Point mutations in a minibinder against an Oikopleura dioica RWD domain-containing protein

The starting design is a 65-residue minibinder whose two helices, joined by a long aspartate-rich loop, lie against a largely helical surface of the target, an RWD domain-containing protein from Oikopleura dioica. The target sequence may represent a single domain of that protein.

Target: MERSFSQFGHADHFNFDAALGLNDMQAQLEEIRDIESYLPHFKISYLNPSPIDICSLRESLSDENGNTNGLHLELESALRCDDQDFELVIHLELPNQYPSLETPHVSFICSGLSENVNTYLNKYLTKKLARELNPNGVLLETVIWIQSQVSHELQNRNKTLSTMNTIAILR

Starting design: PPRSLEEVISRVAKAFLWFTNDDDDDDDLDDDDDDFFGSSAETRAFLRRQLGSYFAYLRRLAARR

Computed backbone of the complex, before any changes:
């Protein structure tokens, strides 16, 4: 009675298995499936391992024989703003013990944003992701946040430029 | 199978507050006064509205499954 647990947990051993990351590769693959399902406009490219290696990874997990490498993939989408198309590229590098014991390494570049804005947003994102563990995973949420933040910055990219141009003209 | 839409919406909303809360993050951004468009309050309001529209889209997508 005095111990409150989530509806899935025993206090000791079951949570310990999840914390050990025995299912981390499976959790990573499940998050990628979520991205495919809820963000179908992103083109997913697996950089290391390849799609063939992903099938081998699932068998390796089954056999306990795996020297698993972390997933490294690239998500690409076009973003439309002001009748122009801009390219958003997101890189996901998932350590072997993500999500149970490690944080993900995420970066992105958007072609319509200045180098300063891209650098600032990436620094901000990296700092936030490194701050705490997300044992249930955080990739889908992160990609959605990136898309939303970049879209906002794209919508405002011309405000500063337009203001500067107006000032220059009046001189 | 993929997570349910309801779980996705709940998780995204929670993460969104976490990503956009800059009250507790000041060490690397001491001089970020106006390099970045949108004050933190205006940015949060805009992104919250945009996120609401995205949730409505996700609900329509799930209903068509």
């Amino acid at each position: 009675m005095e111990r409150s647990f989530s509806q899935f947990g025993h206090a000791d051993h079951f949570n310990f298995d999840a914390a050990l990351g025995l299912n981390d590769m499976q959790a990573q693959l499940e998050e990628i499936r979520d991205i495919e399902s809820y963000l179908p406009h992103f083109k997913i490219s697996y950089l290391n391992p390849s799609p063939i290696d992903i099938c081998s990874l699932r068998e390796s997990l089954s056999d306990e024989n795996g020297n698993t490498n972390g997933l490294h993939l690239e998500l690409e989408s076009a973003l439309r703003c002001d009748d122009q198309d801009f390219e958003l590229v997101i890189h996901l590098e998932l350590p072997n013990q993500y999500p149970s014991l490690e944080t993900p390494h995420v970066s992105f570049i958007c072609s319509g944003l200045s180098e300063n804005v891209n650098t600032y947003l990436n620094k901000y994102l990296t700092k936030k992701l490194a701050r705490e563990l997300n044992p249930n995973g955080v990739l889908l949420e992160t990609v959605i946040w990136i898309q939303s933040q970049v879209s906002h910055e794209l919508q405002n990219r011309n405000k500063t430029l337009s203001t500067m141009n107006t000032i220059a003209i009046l001189r | 199978p993929p997570r349910s839409l309801e779980e996705v919406i709940s998780r995204v909303a929670k993460a969104f507050l976490w990503f956009t809360n800059d009250d507790d993050d000041d060490d690397d951004l001491d001089d970020d006064d106006d390099d970045f468009f949108g004050s933190s309050a205006e940015t949060r309001a805009f992104l919250r509205r945009q996120l609401g529209s995205y949730f409505a889209y996700l609900r329509r997508l799930a209903a068509r499954r």

All structures here are predictions, and every binding outcome is computed from the predicted interface rather than measured.

The binder's N-terminal residues lie along target Asp34, Ser37 and Tyr38. Its first helix runs past target Leu140, Glu141, Ile144 and Trp145 and ends with Trp18 and Phe19 against target Lys128 and Leu129. The second helix crosses from target His152 and Ser148 back to Tyr38. Mutations are always in the binder, and each mutant is made from, and compared with, the current lead, which is initially the starting design.

1. F37Y adds a hydroxyl to Phe37, a loop residue that only grazes target His152 and Glu153. Predicted affinity is essentially unchanged, and the starting design remains the lead. Tyr37 makes no stable contact with the target. Elsewhere, binder Phe16 meets target Ser148 and binder Asp22 forms a salt bridge with target Lys128, without evident benefit.

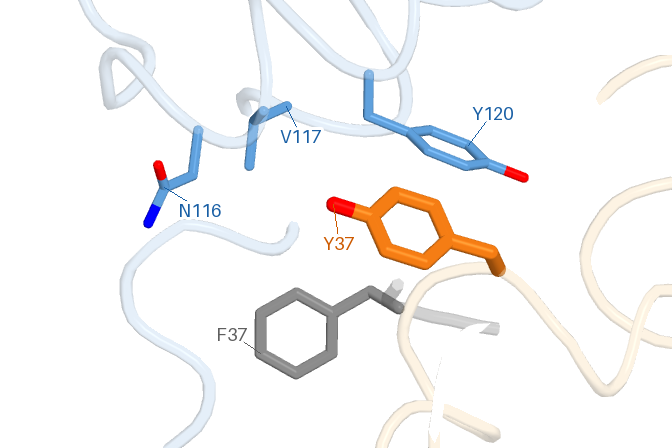
F37Y near target Asn116, Val117 and Tyr120, with the old side chain in gray, the new one in orange and target residues in blue. Dashes in these pictures mark polar contacts in a single prediction; the discussion ignores those that don't recur across predictions.

2. L5W replaces Leu5 of the first helix, which packs against target Tyr38 and hydrogen-bonds to it through the backbone. Predicted affinity decreases, and the mutation is dropped. The mutant cannot be placed on the target with confidence, so its contacts are unknown. An indole may be too bulky for the space beside Tyr38.

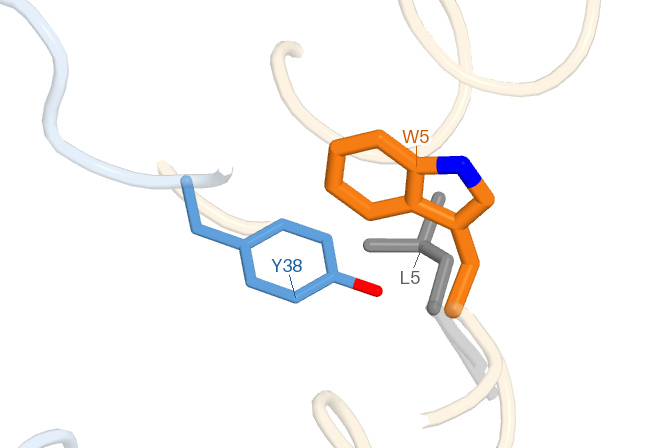
L5W beside target Tyr38.

3. P2Y changes Pro2, which rests on target Ser37 near the binder's N terminus. Predicted affinity is higher, and this mutant becomes the current lead. Tyr2 packs on target Glu30 and makes a backbone hydrogen bond to Asp34. Binder Pro1 now lies on target Ser37 and Tyr38, and binder Phe16 touches target Ser148. The gain probably comes from covering more of this target helix, helped by the backbone NH that proline lacks.

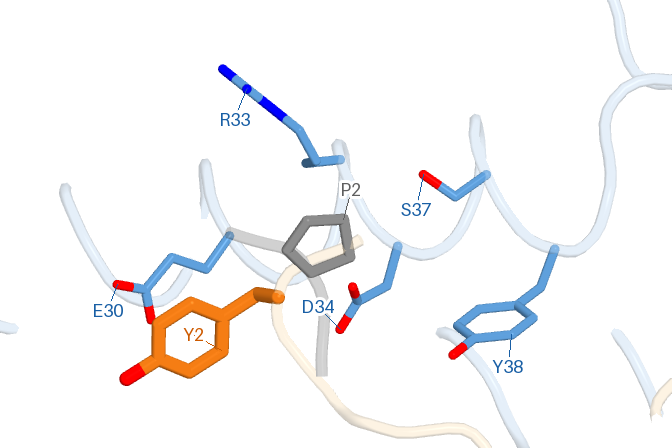
P2Y with target Glu30, Arg33, Asp34, Ser37 and Tyr38.

4. L61A shortens Leu61 of the second helix, which in the current lead packs on target Tyr38. There is little change in predicted affinity, and Leu61 is kept. Ala61 has no lasting contact with the target, and the salt bridge from binder Asp24 to target Arg131 also disappears. Both contacts seem dispensable, the first perhaps because several other binder residues cover Tyr38.

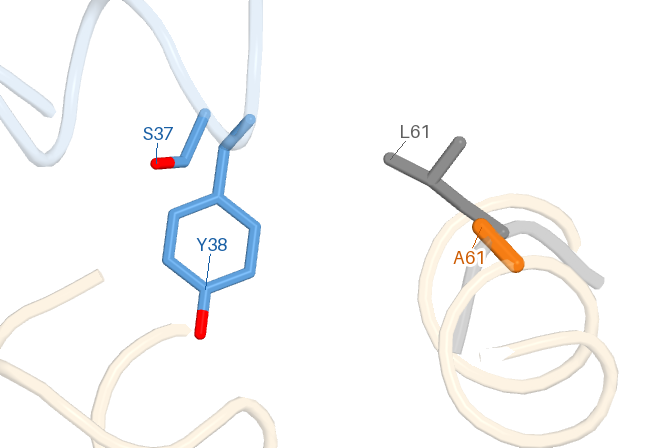
L61A near target Ser37 and Tyr38.

5. L58F substitutes an aromatic ring for Leu58, another second-helix residue packed on target Tyr38. Predicted affinity increases, and the current lead now carries P2Y and L58F. Phe58 retains the Tyr38 contact and also reaches target Ile144, while binder Trp18 gains contact with target Arg131. The broader ring likely fills the hydrophobic space between two target helices more fully than leucine does.

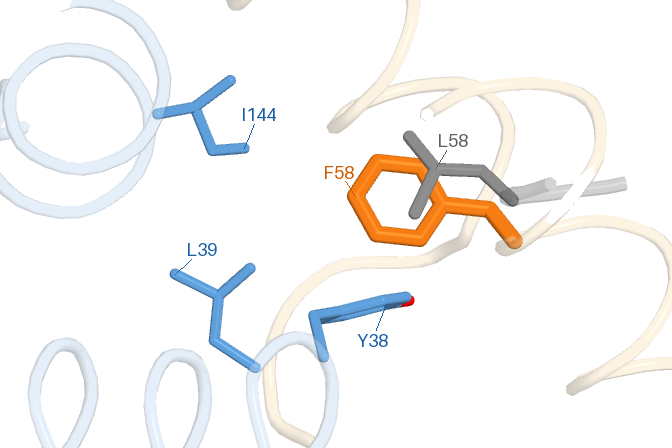
L58F with target Tyr38, Leu39 and Ile144.

6. P1D puts an acidic residue in place of Pro1, which sits on target Ser37 and Tyr38. The mutant has lower predicted affinity and is set aside. Asp1 hydrogen-bonds to Ser37, and binder Tyr57 picks up target Pro40. However, binder Tyr2 leaves target Glu30, and both Tyr2 and Arg3 lose their backbone hydrogen bonds to target Asp34. A carboxylate near this acidic stretch plausibly unsettles the whole N-terminal segment.

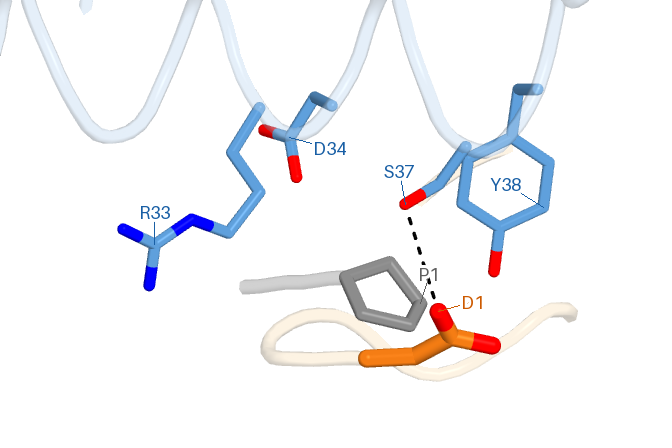
P1D with target Arg33, Asp34, Ser37 and Tyr38.

7. R11H alters Arg11 of the first helix, which hydrogen-bonds to the backbone of target Asn136 and Gly137 and both packs on and forms a salt bridge with Glu141. Predicted affinity decreases sharply, so Arg11 stays. No reliable binding pose emerges. Histidine is shorter and mostly uncharged, and presumably cannot engage the loop backbone and the carboxylate together as a guanidinium group can.

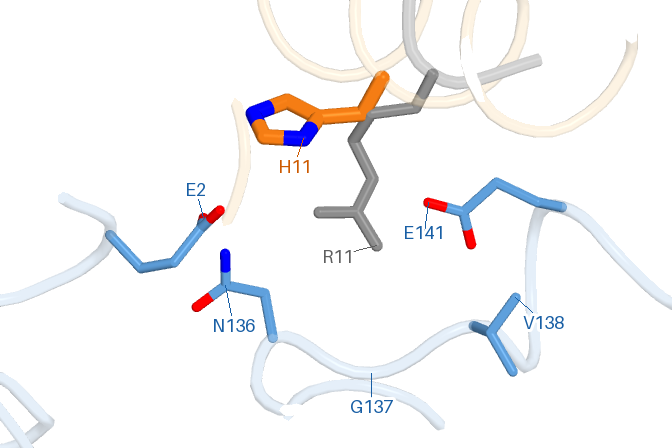
R11H with target Glu2, Asn136, Gly137, Val138 and Glu141.

8. F58I exchanges Phe58, which spans target Tyr38 and Ile144, for a β-branched side chain. Predicted affinity is lower, and the lead is unchanged. Ile58 holds neither contact. Along the same helix, binder Gln50 loses target Ser148 and binder Tyr54 loses its hydrogen bond to target Gln147. Isoleucine seems to lack the reach needed here, and the helix may sit less closely as a result.

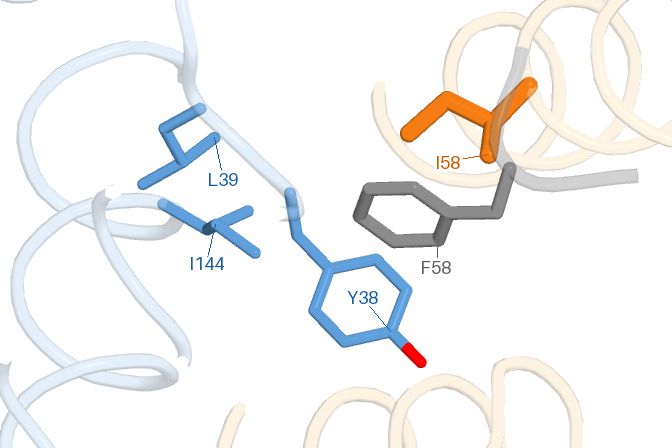
F58I with target Tyr38, Leu39 and Ile144.

9. F58N replaces the same ring, on target Tyr38 and Ile144, with a small polar amide. Predicted affinity stays about level, and the lead keeps Phe58. The binder shifts so that Asn58 packs on target Pro40 and His41 and hydrogen-bonds to His41. Binder Phe55 takes over Tyr38 and Ile144, and binder Ala62 meets Pro40, although binder Arg3, Trp18 and Phe37 each lose a packing contact. The rearrangement apparently compensates by supplying another aromatic ring to the same patch.

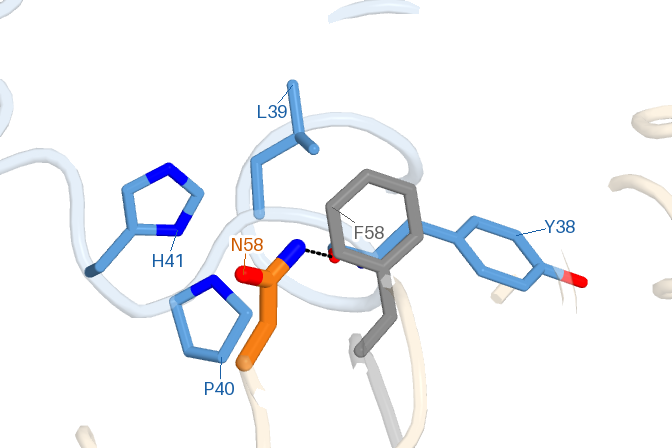
F58N with target Tyr38, Leu39, Pro40 and His41, the earlier binder superimposed on the new pose.

10. A15F enlarges Ala15, a first-helix residue lying against target Glu141. Predicted affinity decreases, and the mutation is not kept. Phe15 contacts target Leu129, Val138, Glu141, Thr142 and Trp145. Binder Phe19 gains packing on target Tyr124 but loses Leu129, and binder Arg3 and Trp18 lose packing on target Asp34 and Arg131, respectively. The new ring probably crowds Phe19 and disturbs the fit of the helix, outweighing its own added contacts.

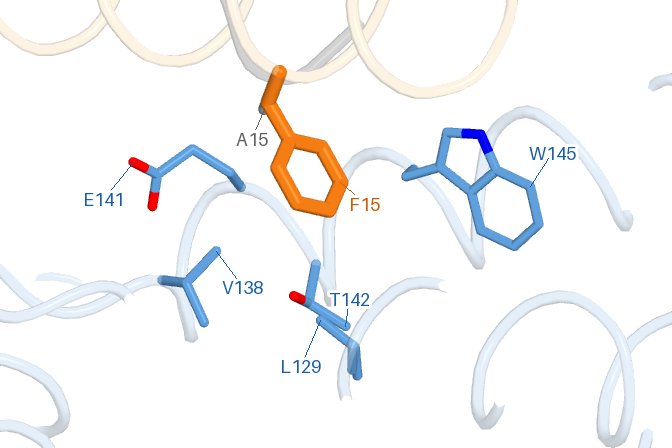
A15F with target Leu129, Val138, Glu141, Thr142 and Trp145.

11. V12T introduces a hydroxyl at Val12, which packs on target Glu141 and Ile144 from the first helix. The mutant and the current lead are similar in predicted affinity, and valine is retained. Thr12 keeps Ile144 but not Glu141, while binder Trp18 trades target Arg131 for Leu129. Threonine is neutral and shaped much like valine, which likely explains the tolerance.

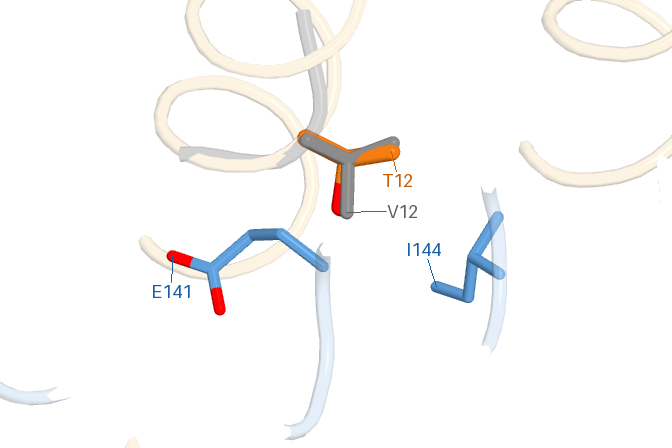
V12T with target Glu141 and Ile144.

12. N21S changes Asn21, a loop residue whose backbone hydrogen-bonds to target Lys128. Predicted affinity holds steady, and the lead stands. Ser21 only brushes Lys128, suggesting that this peripheral hydrogen bond contributes little.

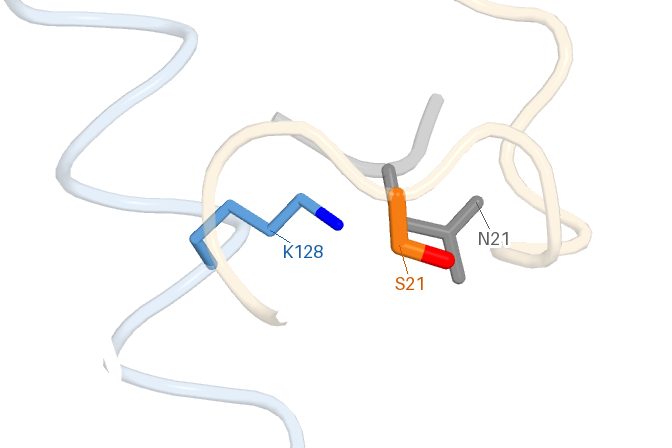
N21S beside target Lys128.

13. A15E places a carboxylate at Ala15, where the methyl group meets target Glu141. Predicted affinity is much lower, and the mutant is discarded. Its position on the target is uncertain. Glutamate would bring extra bulk and a negative charge directly against Glu141, so repulsion may add to the crowding inferred for phenylalanine.

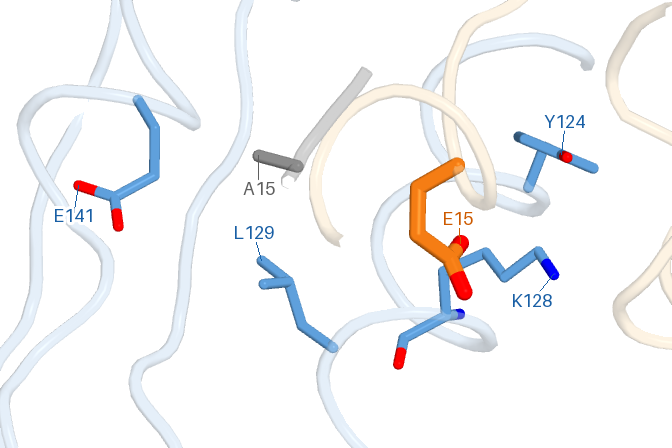
A15E with target Tyr124, Lys128, Leu129 and Glu141, the mutant superimposed on the earlier pose.

14. D27T removes a charge from the acidic loop at Asp27, which has only marginal contact with target Lys127. No appreciable change in predicted affinity follows, and the mutation is not carried forward. Thr27 is equally marginal to Lys127, consistent with a position that faces mostly solvent.

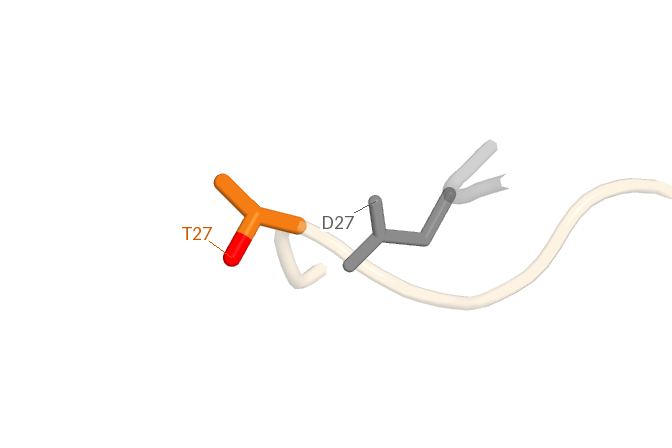
D27T, with the earlier binder superimposed on the new pose and no target residue near enough to draw.

15. F58M offers a flexible, sulfur-containing side chain in place of Phe58 on target Tyr38 and Ile144. Predicted affinity is lower, so phenylalanine remains. Met58 touches Tyr38 but misses Ile144. Binder Arg3 and Trp18 lose packing on target Asp34 and Arg131, and binder Asn21 loses its hydrogen bond to target Lys128. Methionine appears to cover only part of the patch, and no neighboring ring fills in as it does with asparagine.

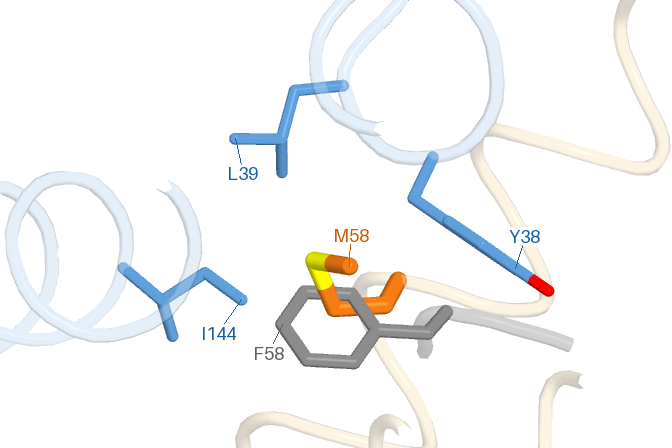
F58M with target Tyr38, Leu39 and Ile144, the earlier binder superimposed on the new pose.

16. L29I swaps Leu29, a loop residue packed on target Tyr124, for its isomer. Predicted affinity is about the same, and the lead keeps leucine. Ile29 leaves Tyr124 and merely skims target Lys123 and Lys127, so the original contact is probably a minor one.

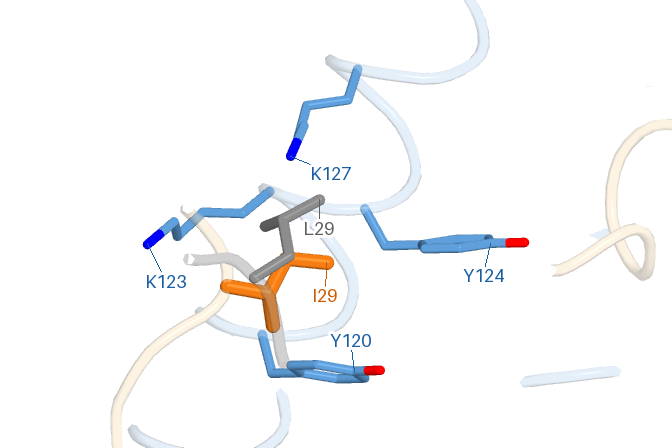
L29I with target Tyr120, Lys123, Tyr124 and Lys127.

17. Y54W enlarges Tyr54 of the second helix, which in the current lead packs on target Ile144 and hydrogen-bonds to Gln147. Predicted affinity increases, and Y54W joins P2Y and L58F in the lead. Trp54 packs on target Leu39, Ile144 and Gln147 and hydrogen-bonds to Ser148, while binder Thr43 gains a hydrogen bond to target His152. The indole likely suits this partly polar site because it offers a wider nonpolar face while still providing a hydrogen-bond donor.

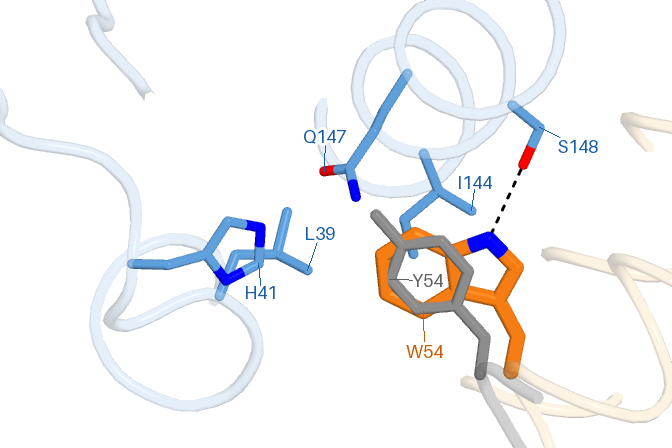
Y54W with target Leu39, His41, Ile144, Gln147 and Ser148.

18. G38F adds a large side chain at binder Gly38, a loop position with no persistent target contact. The effect on predicted affinity is negligible, and glycine is kept. Phe38 likewise finds no stable partner, so its hydrophobic surface appears to go unused.

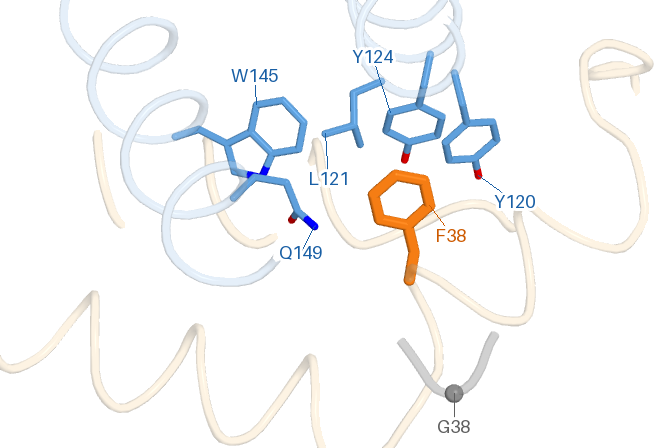
G38F with target Tyr120, Leu121, Tyr124, Trp145 and Gln149, the earlier binder superimposed on the new pose.

19. V12E makes Val12, which lies on target Glu141 and Ile144, longer and acidic. Predicted affinity is far lower, and the lead is unchanged. The mutant adopts no dependable pose. Because threonine is tolerated, modest polarity is unlikely to be the problem. The more probable cause is a larger, charged group forced against Glu141 and the hydrophobic Ile144.

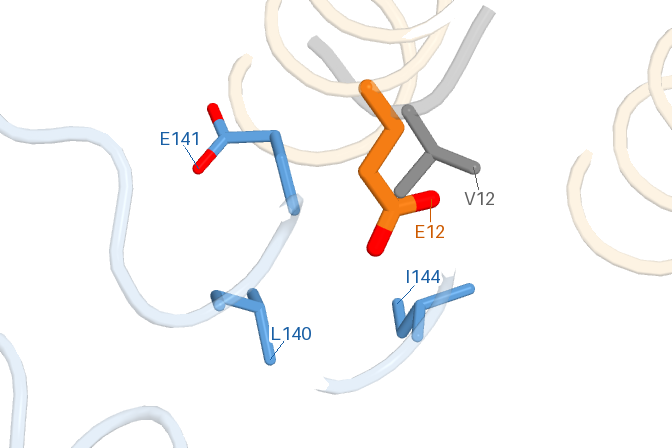
V12E with target Leu140, Glu141 and Ile144.

The best design overall is mutant 17, which combines P2Y, Y54W and L58F. Its predicted affinity is much higher than that of the starting design, and its interface is modelled with confidence.

Final design: PYRSLEEVISRVAKAFLWFTNDDDDDDDLDDDDDDFFGSSAETRAFLRRQLGSWFAYFRRLAARR

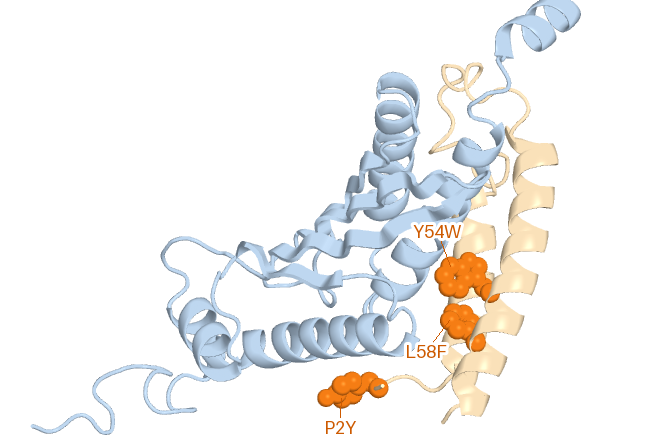
The final complex, with the target in pale blue, the binder in pale orange and side chains that differ from the starting design as orange spheres.

The predictions favor a binder that covers target Tyr38, Leu39 and Ile144 with aromatic rings from its second helix: tryptophan at position 54, which also hydrogen-bonds to target Ser148, and phenylalanine at 58. Isoleucine and methionine at 58 do less well, and asparagine keeps pace only in a shifted pose. At the N terminus, they favor proline over aspartate at position 1 and tyrosine at 2, beside the Arg3 salt bridge to target Asp34.

Around target Glu141, the predictions favor arginine at binder position 11, a compact neutral residue such as valine or threonine at 12, and alanine at 15. Binder Trp18 and Phe19 pack against target Lys128 and its neighbors, and Phe46 against target His152, though none of the three is tested by mutation. The changes to avoid are acidic residues at 12 or 15, histidine at 11 and bulky rings at 5 or 15. The substitutions tried at loop positions 21, 27, 29, 37 and 38, and at helix position 61, make little difference to predicted affinity.